User: The target is small ribosomal subunit protein bS6, from bacteria.

Target sequence: MRHYEIVFVVHPDQSDQVPAMVERYKQMVTESGGKIHREEDWGRRQLAYPINKIHKAHYVLMNVECNQEVLDEIVTLFRYNDAILRNLVIKTDEAVTEESLILKGERESRERRARAEQKRRLEDEAAERQAAREEAESDKDDDSDDNDYDGDDADSDDDSDEDDK

Starting binder: GEEEEKRIREAFEKLLEEFIKALKEAGLEESLRKHLKEVEGMSFREGLIYLSLNMMMFEEAKEERRKSGIPLSAQ

Backbone model:
């Protein structure tokens, strides 16, 4: 049994097949007495140069402990799978189990975008409340009681997205 | 170990230089800028993997364009 790092790049139109591919390769490793030490989905990433009009591809990483026979079988499956654009196999000296900086950075970037969107919504809501307050003050020329709290955080859910192209 | 990490770092730095040169020669400087930003968020091992796959696919695309008579940097 040796340690390998396997990276394969999947055509973006076949991204929905990635979970099944990973499960198949994991099963081949475990049925032969090997182990899966890490699996990561790096998502769609930009290609340095477009290939056949595709600009992104789906990167998948697996760290496995297996014999050469199982590794050769997996690499053969890559060769015959038209959805897999390229692969890279690297022998490692030990198991790799630690989360990649790529996935850590993606989680932090996602959190940053979510905070920015929330801040923008809060700013839009504040501007709407300020505009309504100014409108009420111009319509009524008297002192208003400013003890109101604007602590409501109810959001309207807008999930009407379509992926119809 | 520490020796393997040093070898990975050195291989990454060498490959990064080759990648920069290749994309500049092809006139792909905007693509290069995006990839350099991507690599900043990676370990040396992750960057080595990422750049190796991108160089492989870039070289294959360049060979395909050469066979069809379209210069890579014509755009």
């Amino acid at each position: 049994m040796r340690h390998y790092e396997i990276v394969f790049v999947v055509h973006p139109d076949q991204s929905d097949q990635v979970p099944a591919m990973v499960e198949r390769y994991k099963q081949m490793v475990t049925e032969s007495g090997g182990k899966i030490h890490r699996e990561e989905d790096w998502g769609r990433r930009q290609l340095a140069y477009p290939i056949n009009k595709i600009h992104k591809a789906h990167y998948v990483l697996m760290n496995v402990e297996c014999n050469q026979e199982v590794l050769d079988e997996i690499v053969t499956l890559f060769r015959y799978n038209d959805a897999i654009l390229r692969n890279l196999v690297i022998k490692t000296d030990e198991a790799v189990t630690e989360e990649s900086l790529i996935l850590k950075g993606e989680r932090e970037s996602r959190e940053r975008r979510a905070r920015a969107e929330q801040k923008r919504r809060l700013e839009d809501e504040a501007a709407e409340r300020q505009a309504a307050r100014e409108e009420a003050e111009s319509d009524k020329d008297d002192d208003s009681d400013d003890n109101d709290y604007d602590g409501d955080d109810a959001d309207s859910d807008d999930d009407s997205d379509e992926d119809d192209k | 170990g520490e020796e393997e990490e040093k070898r990975i770092r050195e291989a990454f730095e060498k490959l990064l230089e080759e990648f920069i040169k290749a994309l500049k020669e092809a006139g792909l400087e905007e693509s290069l800028r995006k990839h350099l930003k991507e690599v900043e968020g990676m370990s040396f091992r992750e960057g080595l993997i990422y750049l190796s796959l991108n160089m492989m696919m870039f070289e294959e695309a360049k060979e395909e364009r050469r066979k069809s008579g379209i210069p890579l940097s014509a755009q």

Model: All structures and effects on binding described here come from computational prediction, not from laboratory measurement.

User: The first step makes two binder changes, S43->R and N54->Y. Do they gain affinity?

Model: No, predicted affinity falls. In the parent, the best design so far, loop residue S43 touches target L101, while N54 in helix 3 hydrogen-bonds to target Y59 and the A48 backbone. The variant has no reliable pose, and the two effects cannot be separated.

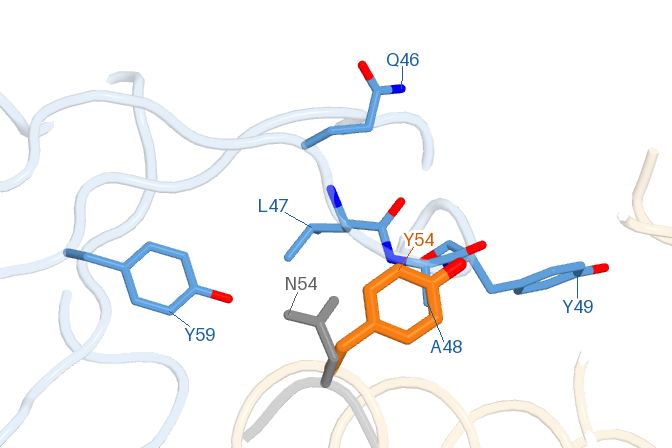
N54->Y overlaid on the parent's pose near target Q46, A48 and Y59, with the old side chain gray, the new one orange and target residues blue. Throughout, dashed lines are the polar contacts of just the one model drawn; the description keeps to bonds found in a majority of the models.

User: Is K37->E better, worse or a tie?

Model: Worse, as modelled. Binder K37 in helix 2 has no steady contact with the target, so the contacts do not explain why reversing its charge hurts.

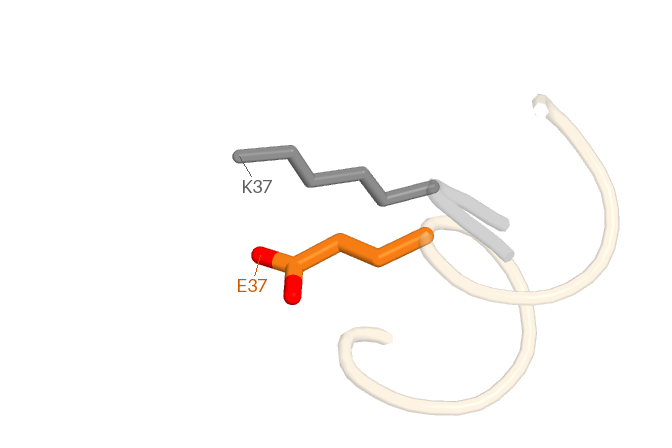
K37->E, with no target residue close enough to draw.

User: Should N54->I bind worse than the parent?

Model: Yes, it is expected to bind far worse. Isoleucine is close to asparagine in size, but its side chain cannot hydrogen-bond. Losing the bonds to target A48 and Y59 is the likely cost.

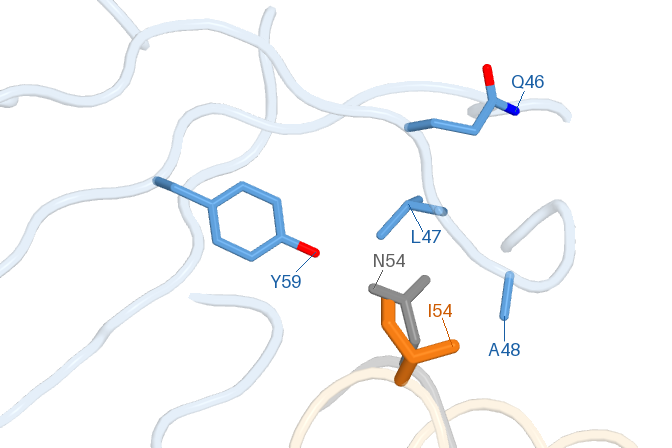
N54->I beside target Q46, L47, A48 and Y59.

User: Is binding impaired by M57->Y?

Model: Yes, predicted binding is impaired. Binder M57 in helix 3 nestles against target L47, I51 and R86. A rigid aromatic ring may not fit where flexible methionine does.

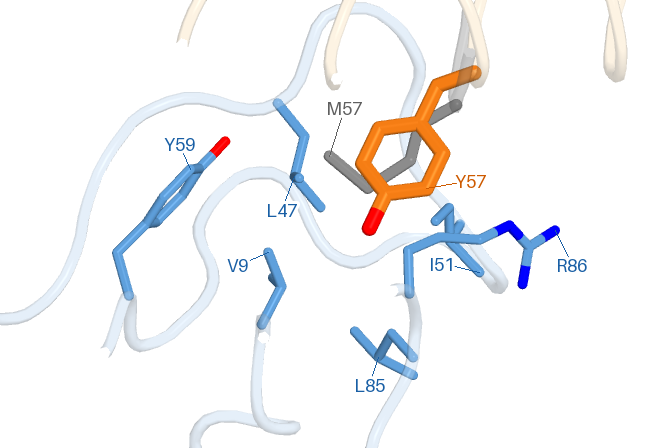
M57->Y among target L47, I51 and R86.

User: Does L28->W improve binding?

Model: No, it weakens modelled binding. L28, in a binder loop, rests against target Y49. Tryptophan offers more surface but may be too bulky for that spot.

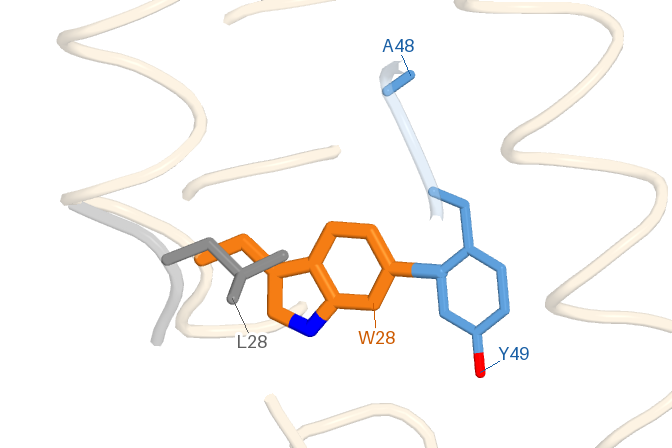
L28->W next to target A48 and Y49.

User: Do R65->F and L72->V together raise affinity?

Model: No, computed affinity drops sharply. Both binder residues meet target Y49: R65 in helix 3 through a hydrogen bond, loop residue L72 through packing. Phenylalanine cannot make that bond and valine has less reach, so either could be responsible.

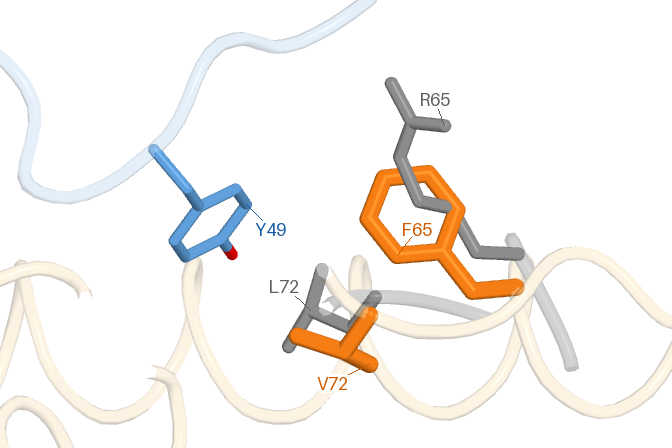
R65->F and L72->V around target Y49.

User: How would you tag E60->M: better, worse or tie?

Model: Worse, by prediction. Binder E60 in helix 3 forms a salt bridge with target R86. Neutral methionine cannot replace that charge pairing, which probably explains the loss.

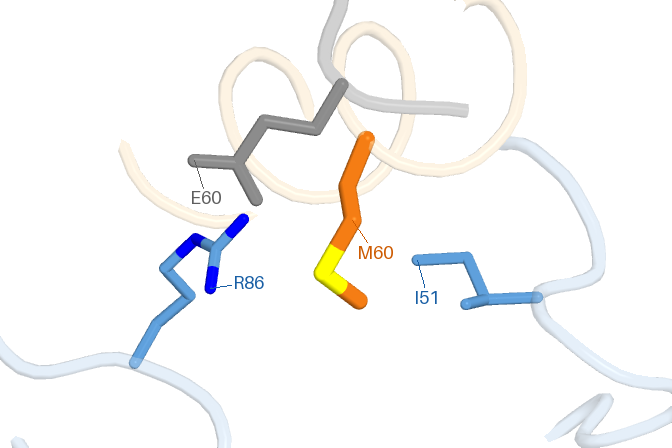
E60->M near target I51 and R86.

User: Would N54->I with L72->V bind worse than the parent?

Model: Yes, much worse in the model. The changes affect the binder's hydrogen bonds to target A48 and Y59 and its packing against target Y49. N54->I is already very costly alone, so this says little about L72->V.

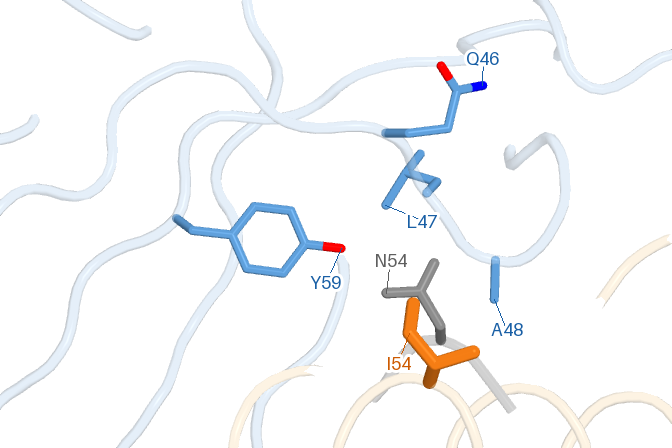
N54->I with target Q46, L47, A48 and Y59.

User: Do E60->Y and L72->K impair binding?

Model: Yes, the predicted damage is large. Tyrosine gives up the negative charge facing target R86, and lysine puts a charge where leucine lies against target Y49. Both plausibly contribute.

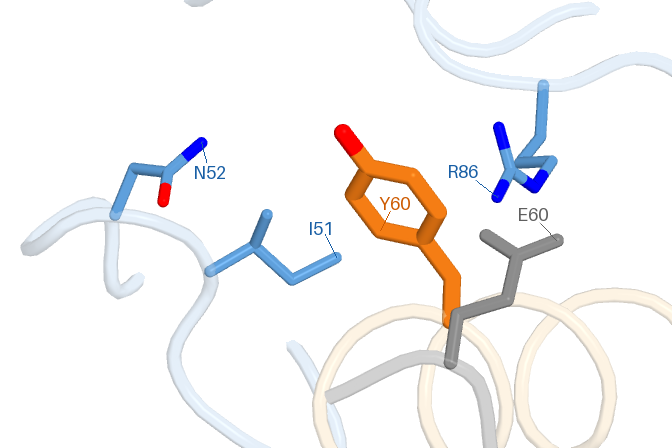
E60->Y near target I51, N52 and R86.

User: Does E46->R with L72->V improve binding?

Model: No, modelled binding is far worse. Binder E46 in helix 3 sits against target W42, S100, L101 and I102, hydrogen-bonding to the backbone of the last two. Arginine is poorly suited to replace a hydrogen-bond acceptor, though shortening binder L72 beside target Y49 may also matter.

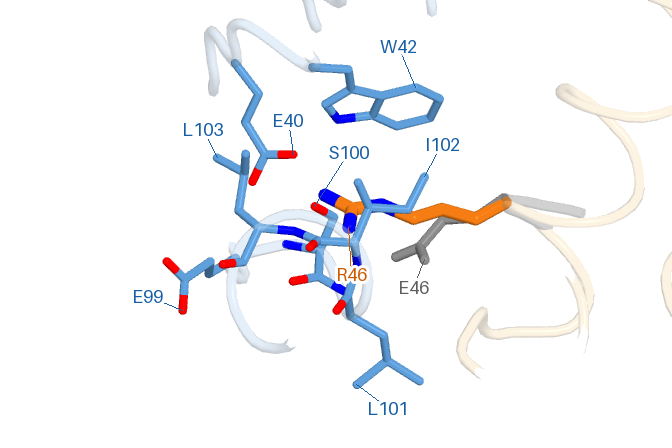
E46->R overlaid on the parent's pose near target W42, S100, L101 and I102.

User: Is L28->F with E60->R a gain in affinity?

Model: No, it is a large predicted loss. Arginine turns the binder's salt bridge to target R86 into a likely repulsion, and phenylalanine adds bulk beside target Y49. Neither change is tested alone.

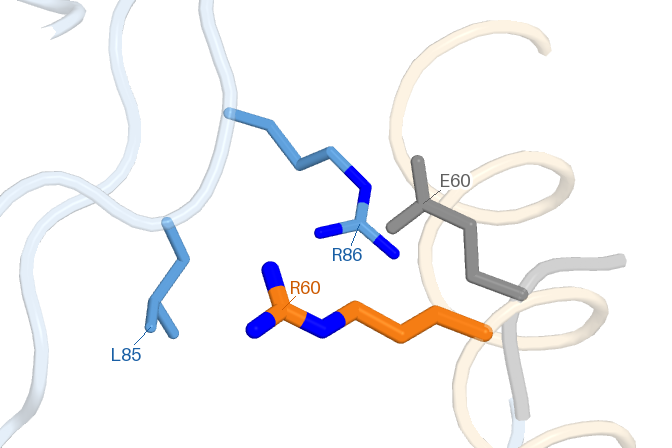
E60->R beside target L85 and R86.

User: Better, worse or tie for L28->N?

Model: Worse, as computed. Polar asparagine probably covers the ring of target Y49 less well. Since tryptophan also loses, both leucine's size and its hydrophobicity seem useful. No variant so far has a dependable pose, so these explanations rest on the starting design, which is still the parent.

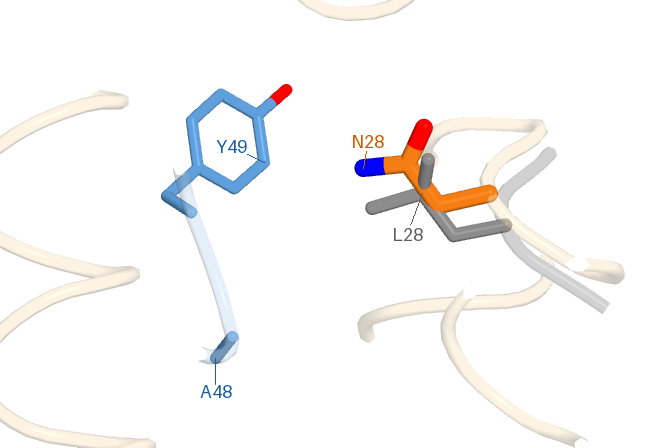
L28->N next to target A48 and Y49.

User: Should L23->V with H35->S bind worse than the parent?

Model: No, it is predicted to bind far better, and it becomes the parent. In binder helix 1, L23 only grazes target A48, whereas V23 lies against target Y49. In helix 2, H35 contacts target Q46, L47 and A48, with backbone hydrogen bonds to the last two, whereas S35 simply touches A48.

Binder F19 and A26 also reach target Y49, and binder L28 meets target P50. Binder E4 no longer sits near the like charge of target D93, while binder S31 loses its bond to target A48. Smaller side chains may let the helices settle more comfortably, but neither change can take the credit alone.

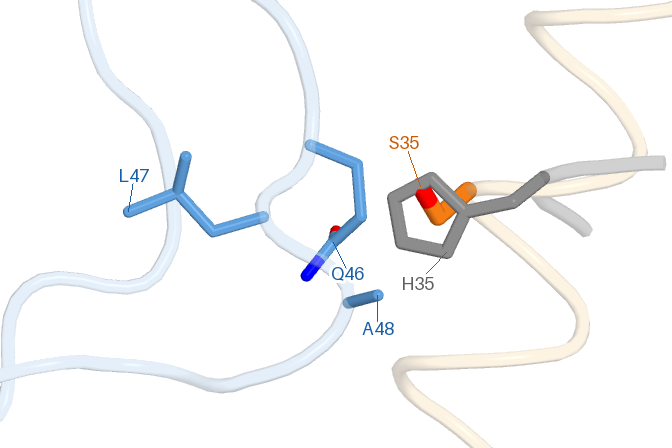
H35->S beside target Q46, L47 and A48.

User: On this new parent, is binding impaired by S43->V and L53->V?

Model: Yes, severely, according to the prediction. Binder L53 in helix 3 spans target V7, V9, Y59, R86, N87 and L88, and valine loses V7 and N87. Binder V43 contacts target L101 more fully than serine does. Underfilling the patch on the target's strands is a plausible cause, although this step does not isolate it.

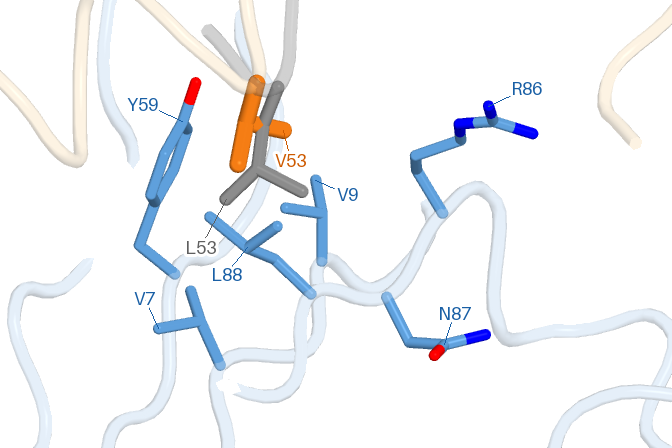
L53->V against target V7, V9, Y59, R86, N87 and L88.

User: Does N54->W improve binding?

Model: No, expected binding is far weaker, with no trustworthy pose. In this parent, binder N54 touches target L47 and Y49 and hydrogen-bonds to the backbone of A48 and Y49. As with tyrosine and isoleucine, the result suggests a need for a compact polar side chain.

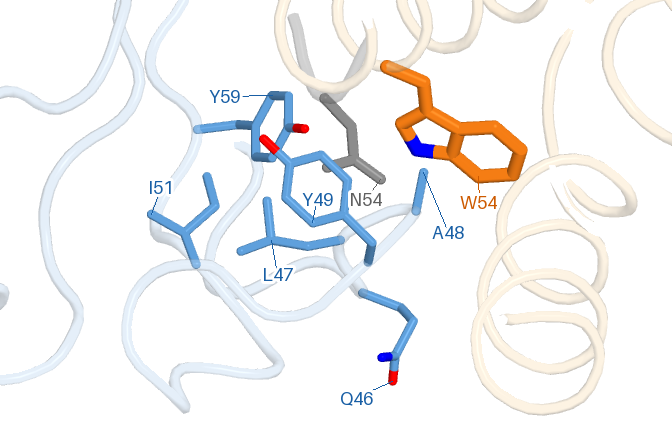
N54->W among target L47, A48, Y49 and Y59.

User: Is R65->Q a gain-of-affinity change?

Model: No, it lowers predicted affinity. In this parent, binder R65 has no steady target contact, and neither does Q65. Elsewhere, binder F19, V23 and A26 leave target Y49, while binder S35 gains hydrogen bonds to the target backbone at Q46 and A48. Any effect appears indirect.

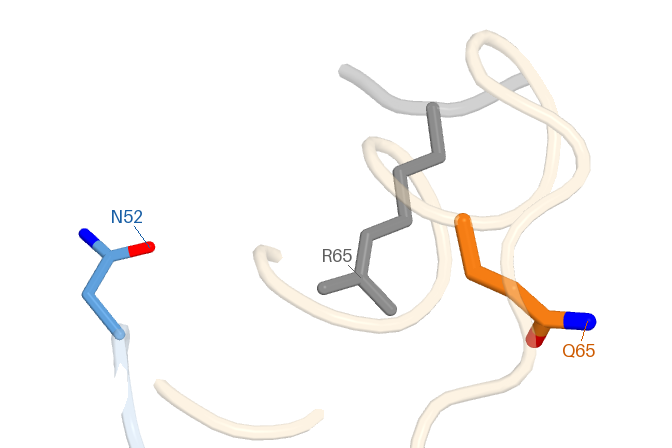
R65->Q near target N52.

User: Which tag fits F44->P: better, worse or tie?

Model: Better, by a wide predicted margin, and the change is carried forward. Neither residue steadily contacts the target. Position 44 begins binder helix 3, where proline is often well tolerated and may steady the backbone.

Binder I49 gains contact with target W42, binder V23 meets target A48, and binder N54 bonds to the target's Q46 backbone. The same contacts with target Y49 disappear as in the previous step, so their loss alone explains neither outcome.

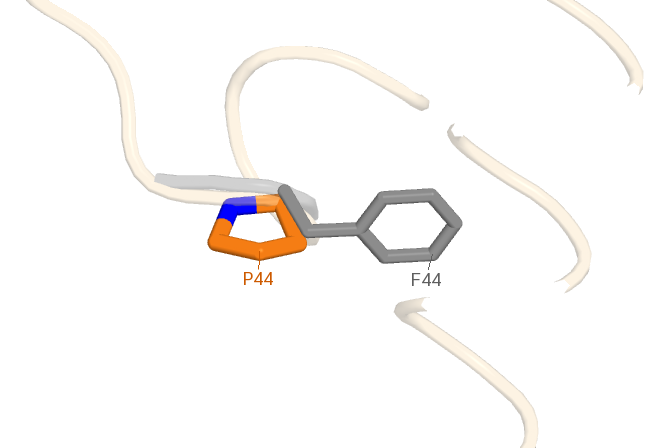
F44->P, with no target residue near enough to show.

User: Would E46->L with F58->I bind worse than that parent?

Model: Yes, far worse in the prediction. Binder L46 keeps target W42 but loses S100, L101 and I102, including the backbone hydrogen bonds. Further along helix 3, F58 covers target A48 and Y49, while isoleucine reaches only Y49. Either loss could contribute.

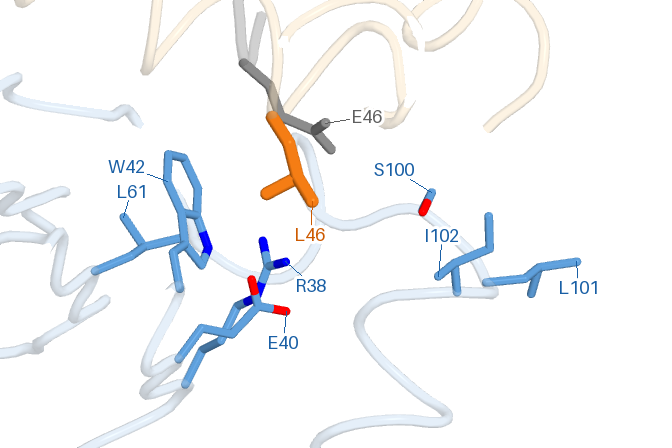
E46->L near target W42, S100, L101 and I102.

User: Which design is best overall?

Model: The one carrying L23->V, H35->S and F44->P, which is predicted to bind far better than the start and has a confidently modelled interface.

Final binder: GEEEEKRIREAFEKLLEEFIKAVKEAGLEESLRKSLKEVEGMSPREGLIYLSLNMMMFEEAKEERRKSGIPLSAQ

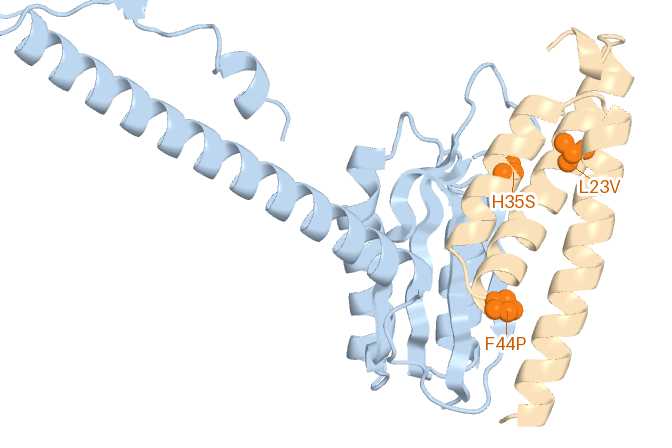
The final complex, with the target pale blue, the binder pale orange and side chains that differ from the start as orange spheres.

User: What does this target want from a binder?

Model: The predictions favor an interface carried by binder helix 3: leucine at 53 against the target's strands, flexible methionine at 57 beside target L47, asparagine at 54 bonding to the target backbone around A48, and glutamate at 60 pairing with target R86. Glutamate at 46 suits the backbone of target L101 and I102, though the evidence for binder positions 46 and 53 comes only from paired changes.

They also favor keeping binder L28 against target Y49, along with the smaller V23 and S35 as a pair and proline at the start of helix 3. They disfavor bulky or hydrophobic replacements at 54, tyrosine at 57, tryptophan or asparagine at 28, reversing the charge at 37, and giving up the negative charge at 60 or, probably, 46.